Interviewer: What surface does the binder cover on this target, a Knr4/Smi1-like domain-containing protein from Streptococcus?

Designer: A stretch of loops, strands and short helices, where aromatic and aliphatic side chains mix with acidic ones. Every structure and binding outcome here is computed, with nothing measured.

Interviewer: The target sequence is: MAVVTVLKKIIRLYEETTFIPQPVSFSNEKLRIQSSDLTGELLNYYQHIVFNEDLFFANQTFNIILLALDSPARTVECWALQDILQFSEGQYQIFATTDTDDILFCDMKDDSSPVYAGSPGDPNFYKLSESLTEFLEFYFAFSNFWKQREDVPQEEYIVGTGDLIERYLSPNVQATAKEYLLR

The starting design, a 66-residue minibinder, is: GKLTDEEIEEILELLFEALEEAKKLEKSGDPEIEPRGWFAWKAVIKALFAIARENPDTFKEYMERR

Predicted starting complex, target first:
């Protein structure tokens, strides 16, 4: 329910800001998904939205691509993650990437679907949120705050994004999120 | 030393053709080919967005006619 509310806001923001509209359908009713690996909030996320194509958000300083359920970029093989047990067992589920080829994934062991970021070749993962809903609320606020701002000085970006992190993300992830987003 | 509107429109035609070809690879059903299609799609979509940001009026007119 909470993730559905933020999905509607994100889809509306996408439609307002994209130069190249990609097809997306939102369903108030739960869609049937045949996946034994998806649970919790991420399952609920994919049960209420159909991406016919991946959604590219290119108007912000932290640009992401939200991945369709059947996107090749959701596969472990696409990112050569087969040697990491949590990925090969399906515990970690990729749902998005950045435009710089980082992955965003959820831990399915927690029904809240906490979100992590990782860079290929870097063994460190950055916990960004305690839940998918929390991450998506943050990203909506971040995107809305920074939309249509070009050439933002780094000092402004650090302060503004730092304030957004403190306002929208749980205290226990704020330091790690700052380390990732402000690097 | 910038490109003319006609040159930009020619580039846009090529990029949208490449986008369609990338989508075909992405939807090929072959798990060894589909990731290559996806990365091709990403490269093309980023190029299209860069052109749209640098040439918003020309891009808008092209999209209306397309």
């Amino acid at each position: 329910m909470a993730v559905v509310t933020v999905l509607k806001k994100i889809i509306r923001l996408y439609e307002e800001t994209t130069f190249i509209p990609q097809p997306v359908s939102f369903s108030n009713e739960k869609l049937r998904i045949q996946s034994s690996d998806l649970t919790g909030e991420l399952l609920n996320y994919y049960q209420h939205i159909v991406f016919n194509e991946d959604l590219f958000f290119a108007n912000q300083t932290f640009n992401i691509i939200l991945l369709a359920l059947d996107s090749p970029a959701r596969t472990v093989e696409c990112w050569a993650l087969q040697d990491i047990l949590q990925f090969s067992e399906g515990q970690y589920q990729i749902f998005a990437t950045t435009d710089t080829d980082d992955i965003l994934f959820c831990d399915m062991k927690d029904d809240s679907s906490p979100v992590y970021a990782g860079s290929p070749g870097d063994p460190n993962f950055y916990k960004l949120s305690e839940s998918l809903t929390e991450f998506l609320e943050f990203y909506f606020a971040f995107s809305n705050f920074w939309k249509q701002r070009e050439d933002v000085p780094q000092e402004e970006y650090i302060v503004g994004t730092g304030d957004l992190i403190e306002r929208y993300l749980s205290p226990n992830v704020q330091a790690t999120a700052k380390e990732y987003l402000l690097r | 030393g910038k490109l003319t509107d006609e040159e930009i429109e020619e580039i846009l035609e090529l990029l949208f053709e490449a986008l369609e070809e990338a989508k075909k690879l992405e939807k090929s059903g072959d798990p060894e080919i589909e990731p290559r299609g996806w990365f091709a799609w990403k490269a093309v979509i980023k190029a299209l967005f860069a052109i749209a940001r640098e040439n918003p009026d020309t891009f808008k007119e092209y999209m209306e006619r397309r």

How do they meet?

Designer: Mainly through the binder's second helix, which runs from target P72, C78 and W79, across I65 and F56, to F19 and I20. The first and third helices touch the edges.

Interviewer: The first candidate changes the binder with K27->R and F39->E. What happens?

Designer: Predicted binding is far weaker. R27, in the first helix, gains a hydrogen bond to the target's D70 backbone. But F39, in the second, lay against target C78 and W79, where E39 finds no lasting contact, and the binder shifts. A carboxylate probably suits that nonpolar patch poorly.

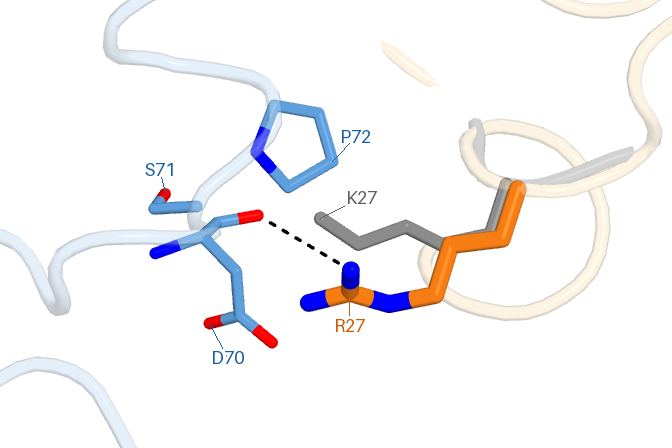
K27->R near target D70 and P72, with the old binder overlaid on the new pose, the old side chain gray, the new orange and target residues blue. Only one of the repeated predictions is pictured each time, with dashes for its possible hydrogen bonds; only those that persist from model to model count as bonds in the text.

Interviewer: What about F39->H with L48->S?

Designer: Computed binding hardly moves, so the starting design stays. H39 keeps target C78 and W79, suggesting another flat ring can serve. Farther along the helix, S48 only grazes target I20, which leucine rested against.

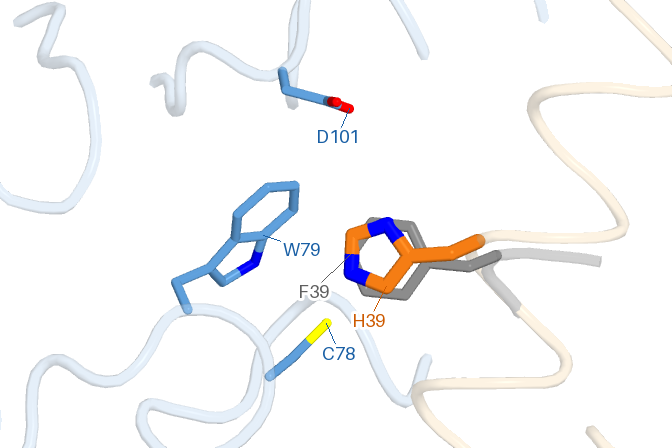
F39->H beside target C78 and W79.

Interviewer: And E26->K, F39->W, L48->F and F49->Y?

Designer: The calculation rates it level with the start. K26 replaces an acid near target D54 and forms a salt bridge with target E53, while binder K23 loses its own. W39 holds the target's C78 and W79, F48 keeps I20, and Y49 retains F19, F56 and A58. These larger rings seem tolerated.

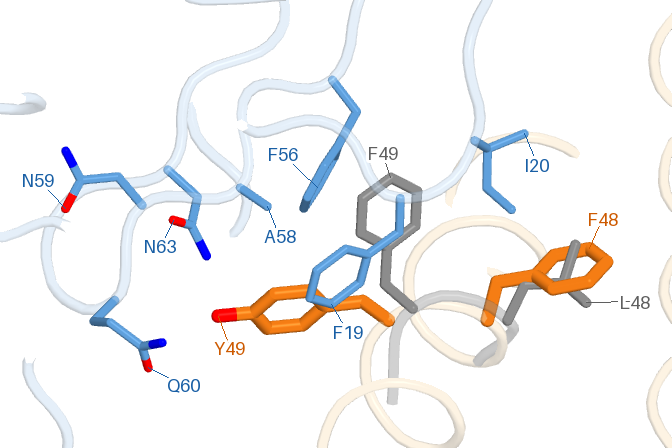
F49->Y and L48->F near target F19, I20, F56 and A58.

Interviewer: How do W38->H and W41->F fare?

Designer: They underperform heavily in silico, with no reliable placement of the binder. W38 had hydrogen-bonded to target D54 amid I65, L67, A73, W79 and T97, while W41 lay against D54 and I65. Smaller rings may underfill this area, though neither edit is isolated.

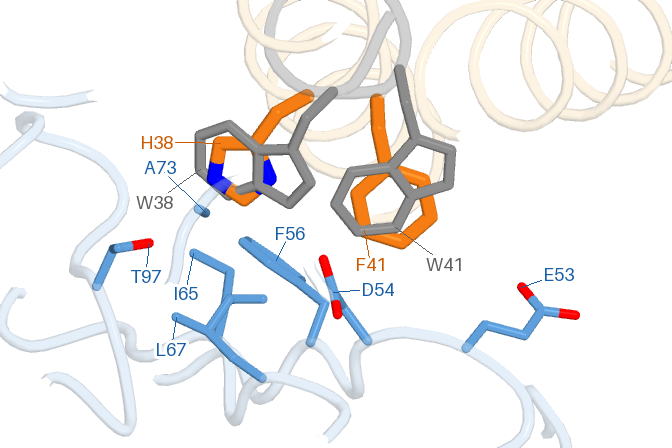
W38->H and W41->F with target D54, I65 and L67.

Interviewer: Take E26->F, P35->I, W41->A and F49->P.

Designer: Computed binding drops sharply. I35 adds target E77, but F26 only brushes P72 and A41 loses the tryptophan's contacts. P49 gives up the target's F19, I20 and F56, and proline may also distort the helix.

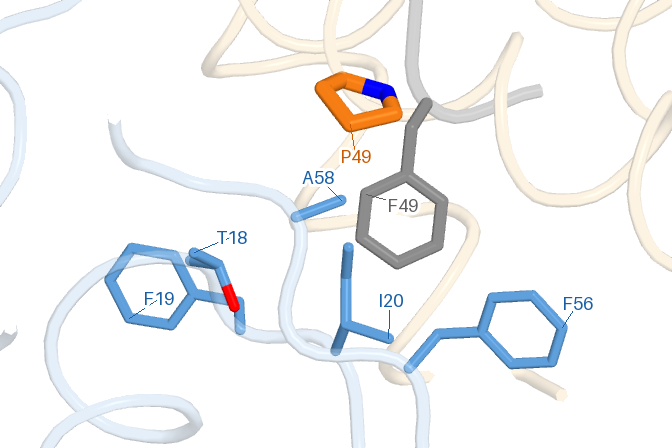
F49->P near target F19, I20, F56 and A58.

Interviewer: What of E34->D, K42->L, I45->T and L48->Y?

Designer: Predicted binding is essentially unchanged. D34 keeps target P72, T45 keeps F56, and Y48 scarcely reaches I20. L42 trades the salt bridge to target D101 for contact with F56, which may compensate.

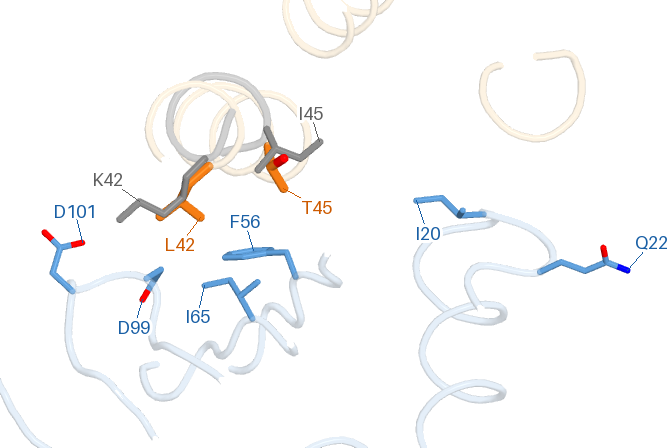
K42->L and I45->T near target F56, I65 and D101.

Interviewer: Suppose we take E34->H and K42->R.

Designer: That is a much poorer predicted binder. Yet H34 still touches target P72, and R42 keeps the D101 salt bridge while adding F56 and D99. The contacts don't explain the loss.

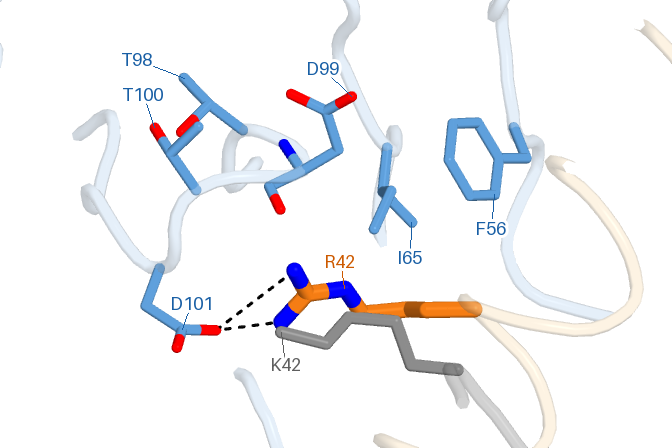
K42->R among target F56, I65, D99 and D101.

Interviewer: How about E26->Y and F39->A?

Designer: The calculation strongly disfavors it. Y26 stays on target P72, but A39 cannot reach C78 or W79. The binder shifts and its W38 also leaves target W79, so the ring at 39 may help seat the helix.

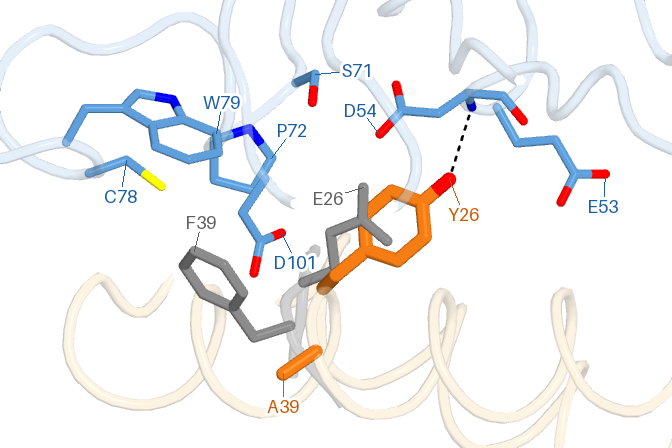
E26->Y and F39->A near target P72, C78 and W79.

Interviewer: And W38->D with F49->L?

Designer: Predicted binding is much weaker, and no dependable bound structure emerges. Both edits remove rings from nonpolar patches, and D38 would plausibly be repelled by target D54.

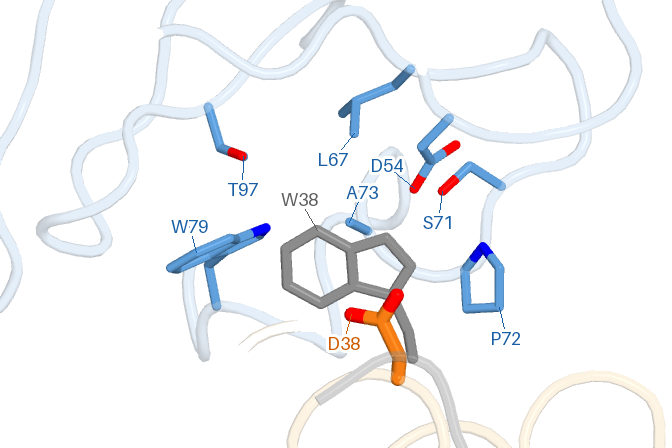
W38->D with target D54, L67, A73 and W79.

Interviewer: What comes of E26->F, W38->Q, F39->G and R53->M?

Designer: Computed binding falls steeply, again without a trustworthy placement. The neighboring rings at 38 and 39 are gone, as is the charge that paired with target E150. Losing the rings is my suspect, but the effects can't be separated.

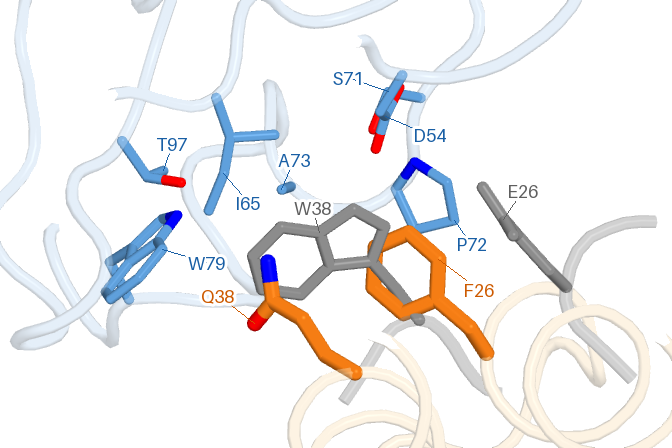
W38->Q and E26->F with target D54, P72 and W79.

Interviewer: Consider E26->D, K27->I, L48->T and A52->L.

Designer: It performs about like the start in silico, and the start remains the best design so far. D26 keeps target P72, I27 makes no steady contact, and T48 and L52 touch target F19. These peripheral positions appear permissive.

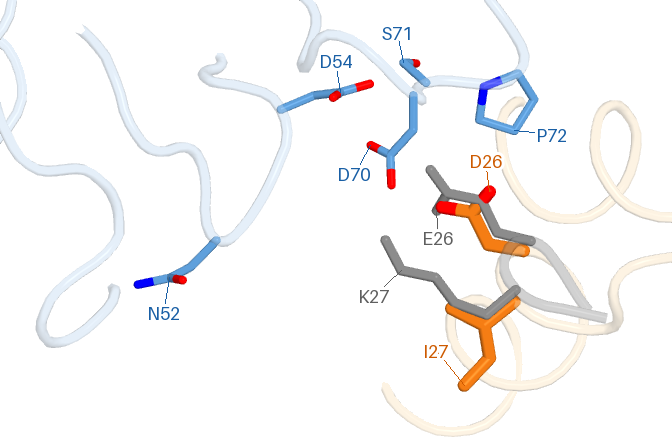
E26->D and K27->I near target D54, D70 and P72.

Interviewer: What do K23->Y and P35->V do?

Designer: This candidate outperforms the start in silico and becomes the best design so far. In the first helix, Y23 replaces a salt bridge to target E53 with hydrogen bonds to Q22 and E53. V35 keeps target C78 and may suit the second helix better than proline. Binder E26 also leaves the like charge of target D54. Either edit could be responsible.

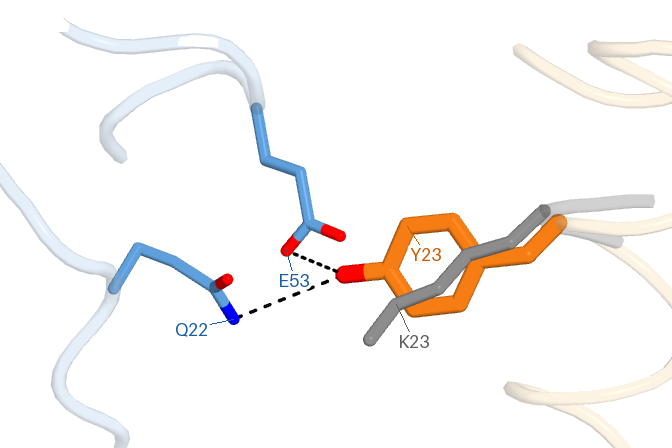
K23->Y beside target Q22 and E53.

Interviewer: From there, what about Y23->K, K42->R, A52->H and F59->V?

Designer: Predicted binding is stronger again, and these edits carry forward with V35. K23 regains its salt bridge, so tyrosine isn't required. R42 keeps lysine's partners, target I65 and D101. H52 and the third helix's V59 touch target F19, joined by binder M63, possibly enclosing that ring better. R42 also appeared in a much poorer predicted binder, so I can't credit it alone.

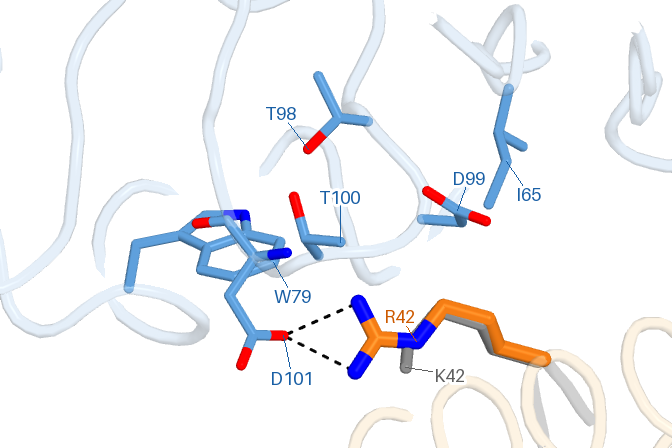
K42->R near target I65 and D101.

Interviewer: How does adding K46->F and R53->K go?

Designer: Computed binding holds steady, and neither edit is kept. F46 loses a hydrogen bond to the target's D99 backbone but adds contact with I65. K53 lets go of target E150, suggesting that salt bridge is dispensable.

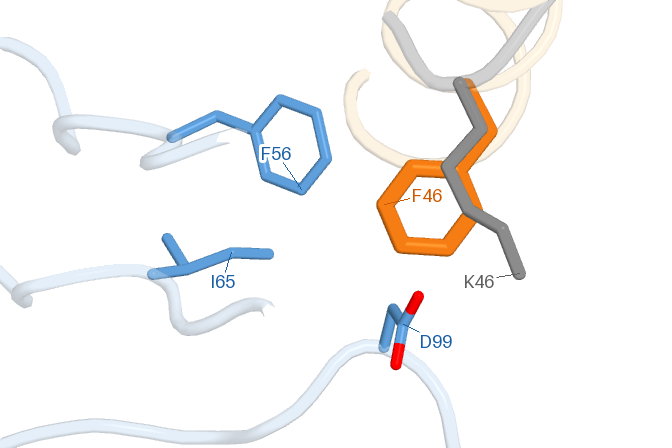
K46->F among target F56, I65 and D99.

Interviewer: And F16->M, E26->D, I45->S and F49->E?

Designer: It underperforms the best design so far in silico. M16 reaches target I20 and S45 keeps F56, but D26 sits near the acidic target E53. E49 hydrogen-bonds to the target's N59 and F19 backbone while losing the ring's packing against T18, F19, I20 and F56, probably a poor trade.

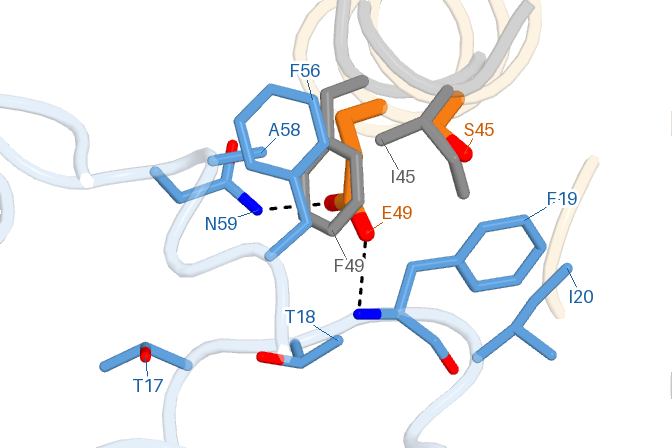
F49->E and I45->S near target F19, F56 and N59.

Interviewer: What happens with K23->T and R53->K?

Designer: The calculation has no real preference, so the design stays. T23 hardly reaches target E53, and K53 touches target E150 without a salt bridge. Neither outlying charge pair seems essential.

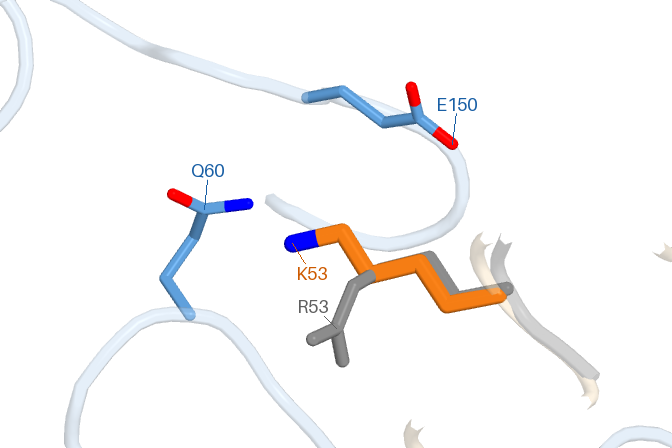
R53->K near target Q60 and E150.

Interviewer: How about E34->N, F39->S, F49->L and V59->A?

Designer: Computed binding goes down a long way. N34 and A59 keep their partners, but S39 loses target C78 and W79, and L49 loses T18 and F19. Binder W38 also slips off target I65 and L67. Removing both rings likely loosens the helix at both ends.

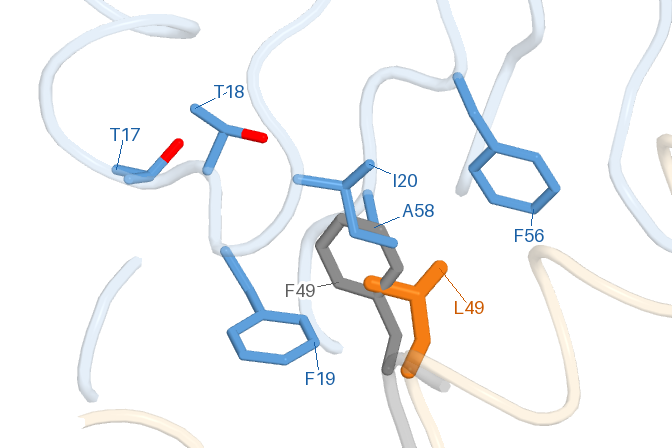
F49->L near target T18, F19, I20 and F56.

Interviewer: Which design comes out best overall?

Designer: The one with P35->V, K42->R, A52->H and F59->V, a better predicted binder than the start, with a confidently modelled interface.

Its sequence is: GKLTDEEIEEILELLFEALEEAKKLEKSGDPEIEVRGWFAWRAVIKALFAIHRENPDTVKEYMERR

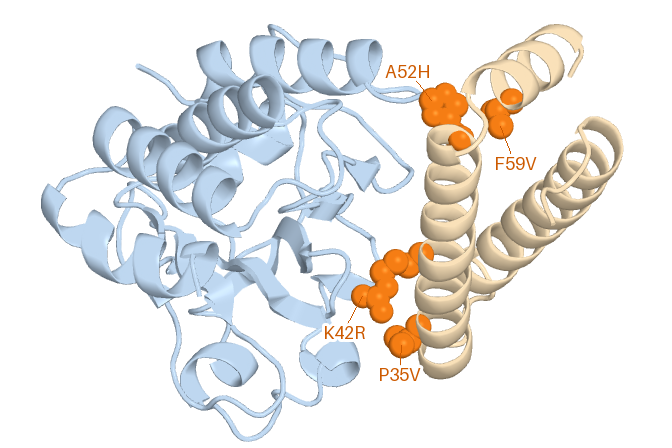
The final complex, target pale blue and binder pale orange, with side chains that differ from the start as orange spheres.

Interviewer: So what does this target want from a binder?

Designer: The predictions favor an aromatic face on the second helix, though edits always came in groups. Keep W38 by target D54, L67 and W79, and W41 over I65. Position 39 suits phenylalanine, histidine or tryptophan against target C78 and W79, and 49 suits phenylalanine or tyrosine against F19 and F56.

Valine at 35, arginine at 42 facing target D101, and H52 and V59 around target F19 are favored in combination. Binder positions 23, 48 and 53 look more forgiving. Avoid replacing either tryptophan, or putting small, aliphatic or acidic side chains at 39 or 49: every candidate that did so was a poorer predicted binder.